The starting design is a nanobody of 112 residues, modelled against a helix and the neighbouring loops and strands of its target, the UPF0125 protein KDG44_14005 from Pseudomonadota. All structures and binding effects described here are computed, and would need experiments to confirm them.

Target sequence: MRIQVELAWSPRAGEVQLLTLTLPQGATIADAIAKAVARGVWDSPPELAPAVWGRARDASHPLRDGDRLELLRPLAADPMEARRRRHRGARQAKK

Starting design: EVQLVESGGGLVQAGGSLRLSCVASGITLSGRNLAWYRQPPGNERDWVATIMPKSAYYADSVKGRFTVSRDNAKNTLYLQMNSLEPEDTATYYCWDIKTDIWGQGTLVTVSS

Computed backbone of the complex, before any changes:
Amino acid sequence: MRIQVELAWSPRAGEVQLLTLTLPQGATIADAIAKAVARGVWDSPPELAPAVWGRARDASHPLRDGDRLELLRPLAADPMEARRRRHRGARQAKK
Amino acid sequence: EVQLVESGGGLVQAGGSLRLSCVASGITLSGRNLAWYRQPPGNERDWVATIMPKSAYYADSVKGRFTVSRDNAKNTLYLQMNSLEPEDTATYYCWDIKTDIWGQGTLVTVSS
């Protein structure tokens, strides 16, 4: 049995990217992130706060067919712009 | 061609331990995202664990009892299962997330 999950994230302010993932029944947020990495969405799993239908969830949370998985954080923008965006939202300023 | 082969299943008494192996060919497991699933008799496949290069995640029902690991030199994924319970009885499968390839499964039976 397969499920379809919609992955949503914001690569930059004002932009939302969507991807439909096909996963096995019982798949979790961790599996969805791993699938997106395998598809080339990111080079490695992002440091994002996952949410399903707007509620924060752990990576071990099981997904159901038709779920929307949101990855919440500020965009990792250009180096200087990201550091100056205050606030916001987004942000993983490494200082 | 990618192939995954599980082994190490068998009959074990409750409270016992077992280590499952998943040997890969056609891919190198180093750096890949992989998962263990299980299918109890007469039930749907359930998630057990997922391993990524720097993290591992476990179902609540196995947390603290099962450990997923890999040995890159042997191109092998392991599932160490401790404190086994009859509810752990299932066919266990490994899954390569990138290629969507599954192993054929190895049966674990936990008796009272």

Numbering runs sequentially along each chain, without an antibody scheme. The binder's Y37, T50 and W95 gather around target D31, while its N33, M52 and I97 meet target A34. Binder D100 pairs with target R2, and binder W47 and Y57 rest on target loops. This design is the first running best, and every change is made in the binder.

Does T50->P damage binding to the target?

Prediction: It does; binding suffers badly. T50, in CDR2, hydrogen-bonds to target D31. Proline has no hydroxyl to offer and also constrains the backbone, either of which may explain why the variant finds no reliable pose.

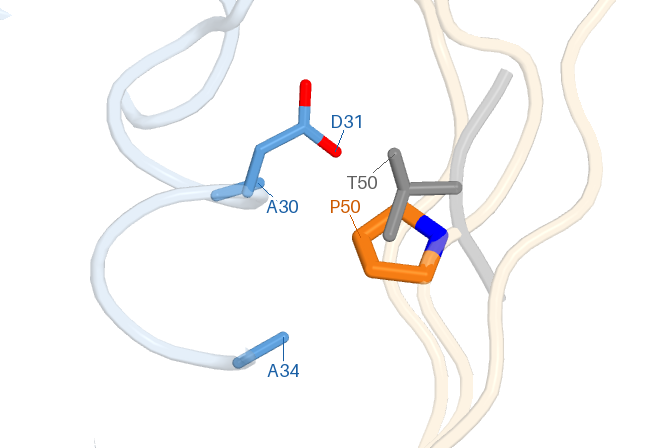
T50->P beside target A30, D31 and A34, with the old side chain gray, the new one orange and target residues blue. In every panel, a dashed line is a polar contact in that particular model; only those that persist from model to model count as bonds in the text.

Is D100->T a neutral change as far as binding goes?

Prediction: No, it is highly detrimental. D100, in CDR3, forms a salt bridge with target R2. Threonine is polar but uncharged, and the loss of that attraction probably accounts for the uncertain docking.

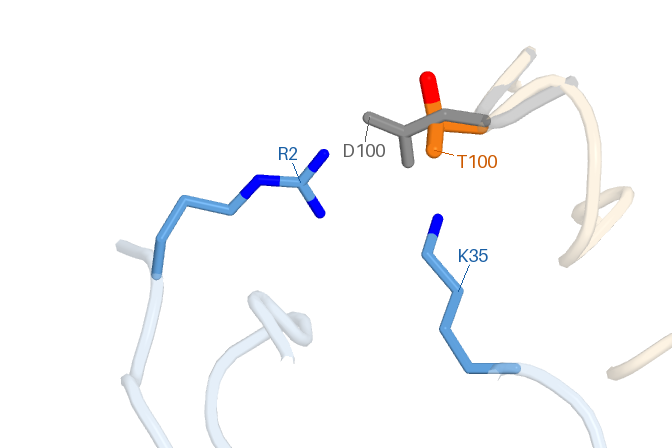
D100->T laid onto the earlier pose, near target R2 and K35.

Say we engineer T50->K into the binder. Gain, loss, or no real change in binding?

Prediction: A large loss. Lysine could in principle pair with target D31, yet no convincing complex emerges. Its long chain may not fit where the short threonine makes its hydrogen bond.

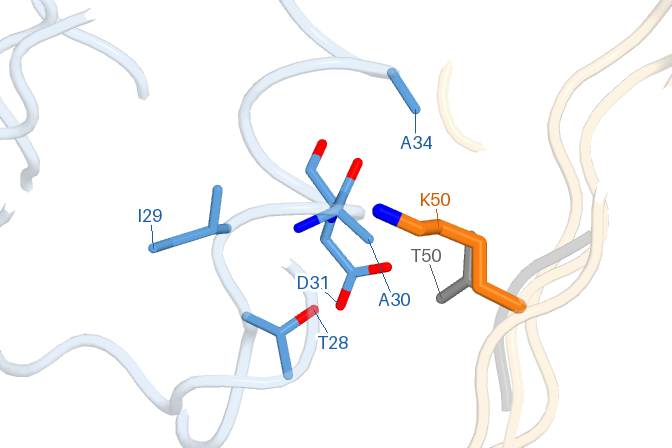
T50->K laid onto the earlier pose, among target T28, A30, D31 and A34.

Would one expect the D100->A variant to bind less well than the running best?

Prediction: Yes, far weaker binding is expected. Alanine's methyl group cannot replace the salt bridge to target R2, which is the likely reason the binder has no settled placement.

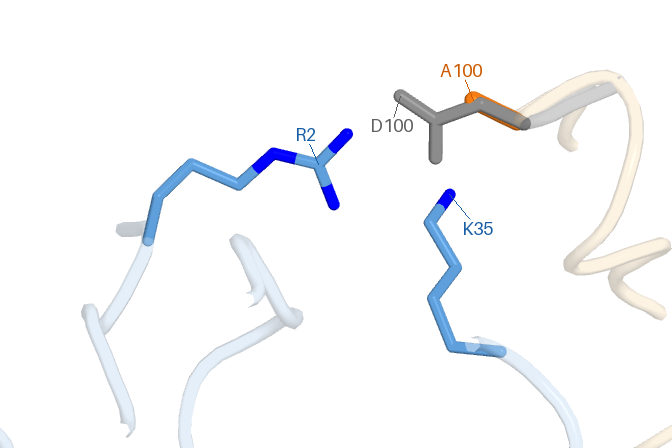
D100->A laid onto the earlier pose, with target R2 and K35.

Does A35->V harm binding?

Prediction: It does; binding suffers. Binder A35, in CDR1, only grazes target D31, and with valine the docking becomes doubtful. The added bulk may crowd the groups around that aspartate, though so faint a contact offers little evidence.

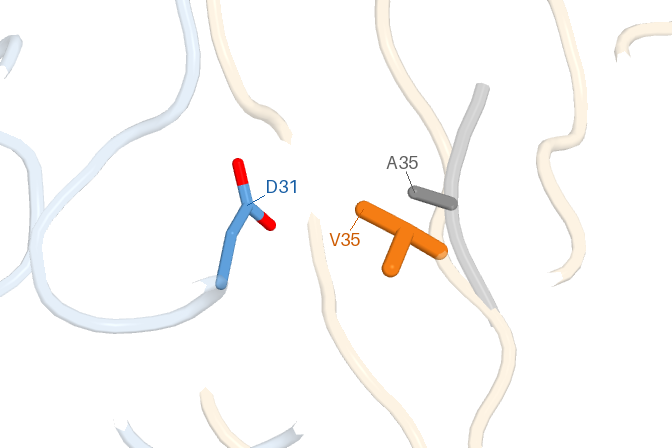
A35->V next to target D31.

Is D100->W neutral for binding?

Prediction: No, it is strongly detrimental. The acidic partner of target R2 gives way to a large aromatic ring, and no dependable pose results. Extra hydrophobic surface apparently cannot stand in for the charge.

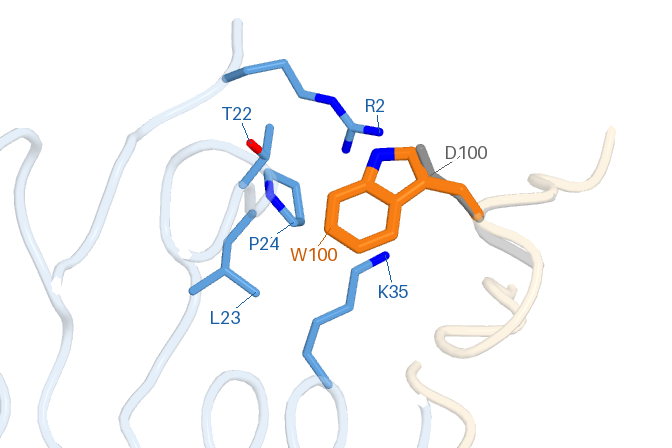
D100->W laid onto the earlier pose, near target R2, T22, L23 and P24.

Say we introduce Y57->F. Gain, loss, or no real change?

Prediction: No real change. This CDR2 residue lies against target A30 and A59 with or without its hydroxyl, suggesting that the ring does the work on these small nonpolar side chains. The running best keeps tyrosine.

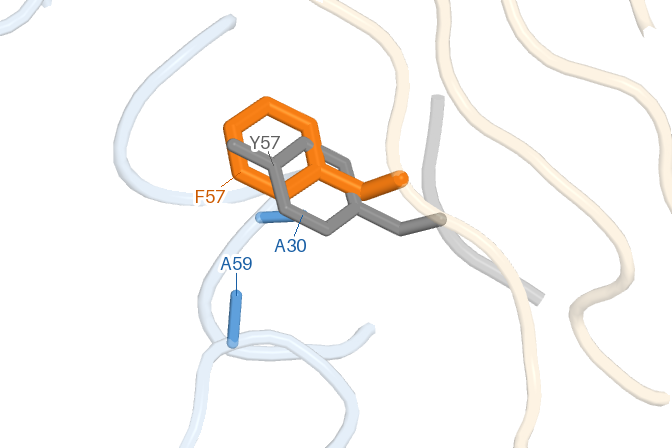
Y57->F with target A30 and A59.

Would one anticipate weaker binding from D100->Y than from the running best?

Prediction: Yes, much weaker. Tyrosine can hydrogen-bond but brings no negative charge to target R2, and the binder cannot be placed with confidence. As with tryptophan, a ring seems a poor trade for the salt bridge.

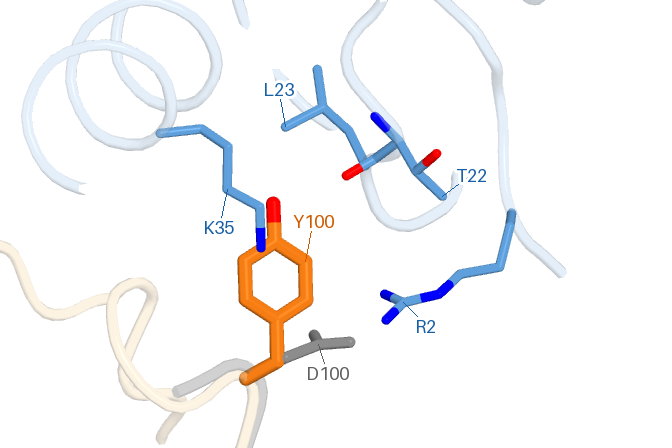
D100->Y laid onto the earlier pose, near target R2, T22, L23 and K35.

Does T50->W impair binding to the target?

Prediction: It does, severely. The threonine hydroxyl that bonds to target D31 is gone, and the modelled complex is unreliable. Tryptophan is probably also too large for a position so close to the target helix.

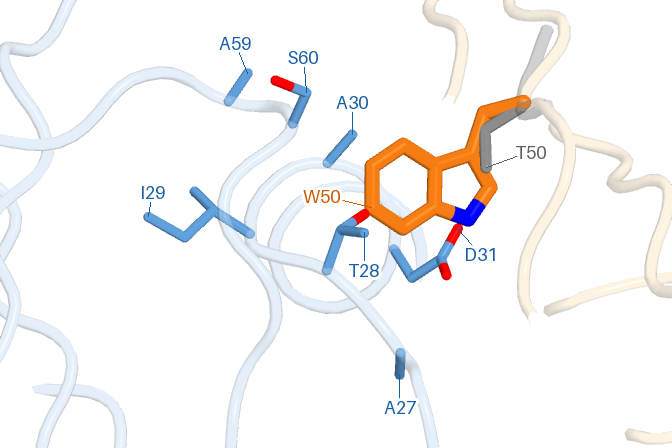
T50->W laid onto the earlier pose, among target T28, A30, D31, A59 and S60.

Is T50->D a neutral change?

Prediction: No, it is very detrimental. Aspartate is close to threonine in size, but it replaces a hydrogen-bond donor with a negative charge facing target D31. Repulsion plausibly contributes to the lack of a clear pose.

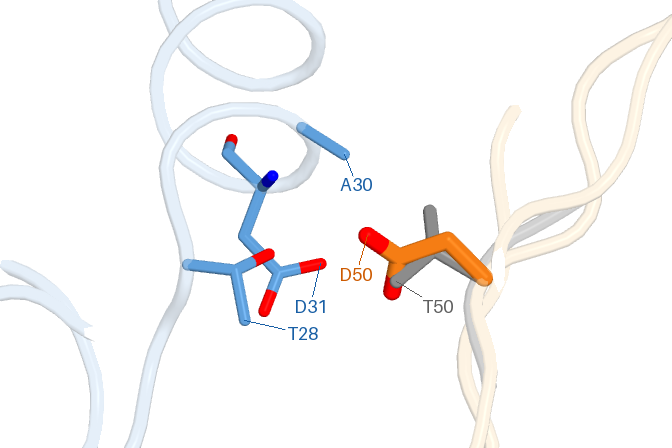
T50->D laid onto the earlier pose, beside target T28, A30 and D31.

Suppose the binder carries D100->S. Gain, loss, or no real change?

Prediction: A large loss. Serine is small and polar, yet it too leaves the docking unresolved. Since small and large replacements fare alike, the missing charge opposite target R2 is the simplest explanation.

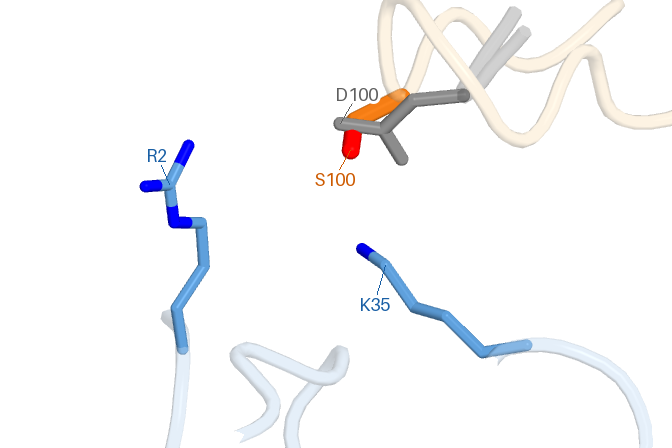
D100->S with target R2 and K35.

Would one expect Y58->Q to bind less well than the running best?

Prediction: No, comparable binding is expected. Tyrosine and glutamine each only brush target S60, so this CDR2 position seems to contribute little to the interface. The change is not carried forward.

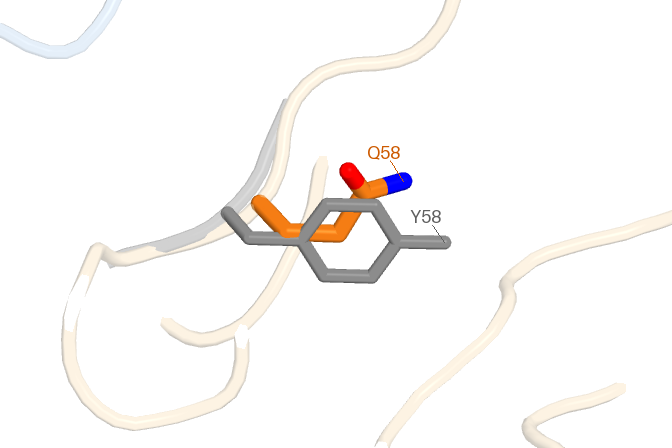
Y58->Q, with no target residue close enough to be drawn.

Does M52->I damage binding?

Prediction: It does; binding weakens. M52, in CDR2, nestles against target A30, A34 and P45, whereas the isoleucine variant has no trustworthy pose. Both are hydrophobic and similar in size, so shape may matter, but the contacts do not settle the cause.

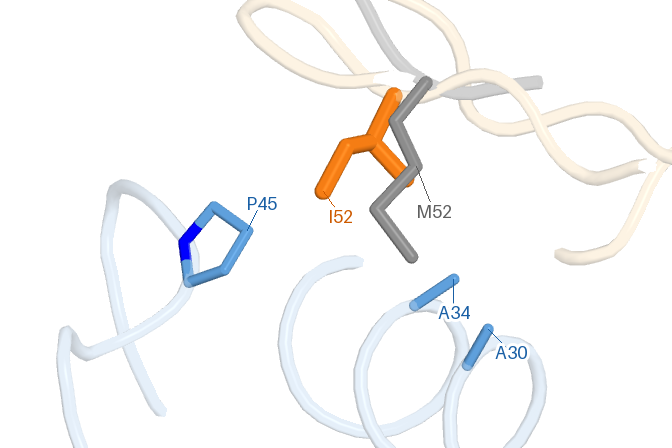
M52->I among target A30, A34 and P45.

Is I97->K neutral as far as binding goes?

Prediction: Yes, about neutral, although the binder docks differently. I97, in CDR3, rests on target A34 and K35 and makes a backbone hydrogen bond to the latter. In the new pose, lysine just skims target E47, so the tie says little about whether it suits the original site. The running best is unchanged.

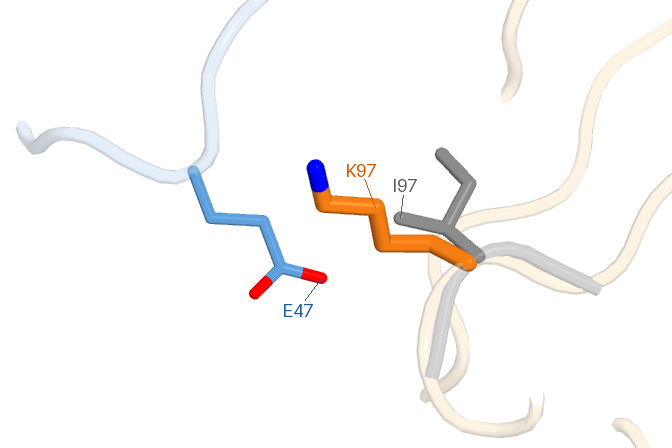
I97->K near target E47, with the old binder laid onto the new pose.

Say we build in T50->L. Gain, loss, or no real change?

Prediction: A loss, though milder than with the earlier replacements here. Leucine's side chain cannot hydrogen-bond to target D31, and the binder's placement is again uncertain. Its nonpolar surface might be less at odds with the target's nearby alanines.

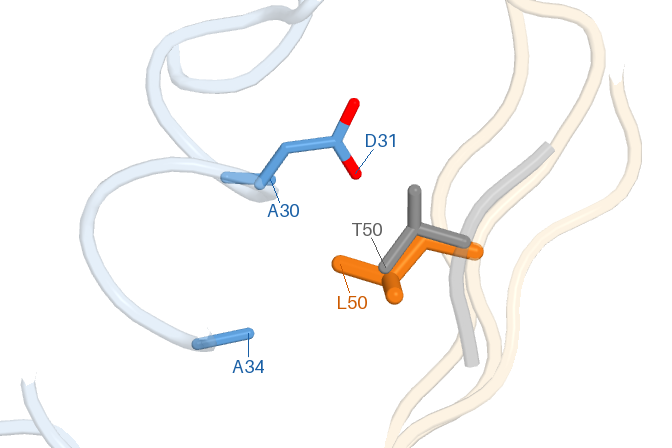
T50->L beside target A30, D31 and A34.

Would one anticipate weaker binding from I97->V than from the running best?

Prediction: No, one would anticipate better binding. Valine keeps the packing against target A34 and K35, along with the backbone hydrogen bond. The unchanged contacts do not explain the gain, although a branched side chain one carbon smaller may sit more easily against the helix. This variant becomes the running best.

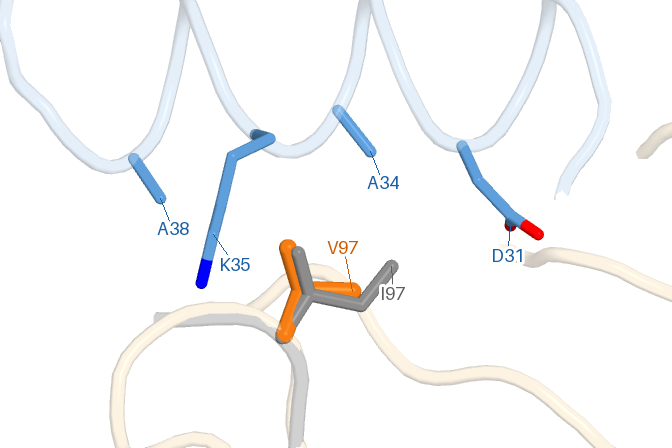
I97->V with target D31, A34, K35 and A38.

Does N33->P hurt binding to the target?

Prediction: It doesn't; binding improves greatly. N33, in CDR1, touches target A34 and hydrogen-bonds to its backbone. Proline gives up that bond but lies against both A34 and V37 of the target. Elsewhere, target D31 gains packing from binder Y37 and a hydrogen bond from binder W47. A rigid, nonpolar ring plausibly suits this hydrophobic face of the helix and helps the framework settle. The change joins V97 in the running best.

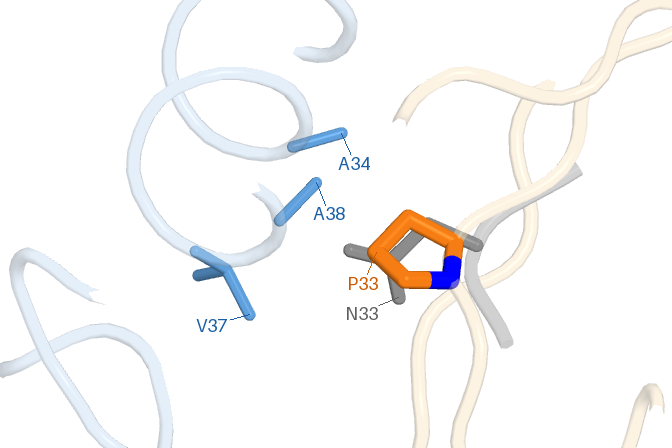
N33->P with target A34, V37 and A38.

Is M52->V a neutral change?

Prediction: No, it is beneficial. In the running best, M52 contacts target I33, A34 and P45, and valine retains A34 and P45. Binder P53 now reaches target V37 and binder K54 reaches target S44, while a hydrogen bond from binder E44 to target Q25 disappears. The shorter side chain may let CDR2 draw closer. Isoleucine, also branched, fares worse, but it is larger and is tried without P33 and V97, so either size or context could separate the two. V52 is carried forward.

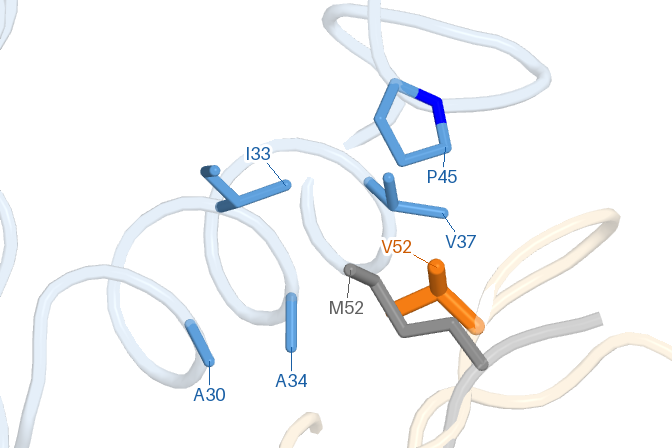
M52->V among target A30, I33, A34, V37 and P45.

Say we engineer T50->H into this binder. Gain, loss, or no real change?

Prediction: A large loss. T50 here leans on target A30 as well as hydrogen-bonding to target D31, and with histidine no credible pose appears. Histidine can donate a hydrogen bond, but its ring probably cannot do so within the same space. Threonine stays.

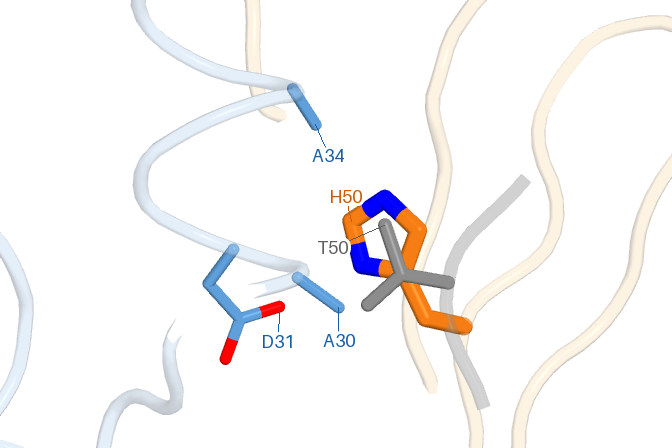
T50->H beside target A30, D31 and A34.

The best design overall is N33->P + M52->V + I97->V. It is predicted to bind far better than the starting design, and its interface is modelled with confidence.

Final design: EVQLVESGGGLVQAGGSLRLSCVASGITLSGRPLAWYRQPPGNERDWVATIVPKSAYYADSVKGRFTVSRDNAKNTLYLQMNSLEPEDTATYYCWDVKTDIWGQGTLVTVSS

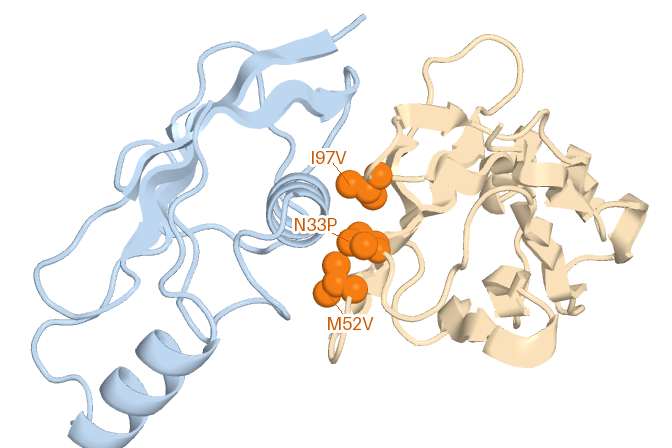
The whole final complex, with the target pale blue, the binder pale orange and the side chains of N33->P + M52->V + I97->V as orange spheres.

For this target, the predictions favor a binder that satisfies the charged residues D31 and R2. Target D31 takes hydrogen bonds from binder Y37, W47 and T50, and position 50 appears to need threonine's small size together with its hydroxyl. Target R2 calls for a negative charge at binder position 100, supplied by aspartate.

Along the helix face around target A34 and V37, the predictions favor compact nonpolar side chains: proline at binder position 33 and valine at 52 and 97, with the backbone bond from 97 to target K35 preserved. Binder P53, K54 and K98 extend the packing to target V37, S44 and A38. Aromatic rings complete the interface, with binder W95 and W102 on target P24, W47 on target T28, A30 and S60, and either tyrosine or phenylalanine at 57 on target A30 and A59. The tryptophans are never varied, so their importance is inferred from contacts alone.

The predictions argue against uncharged residues at binder position 100, against proline, charge or bulk at 50, and against enlarging A35 to valine. They also advise caution at 52, where being hydrophobic is not enough to make a side chain suitable.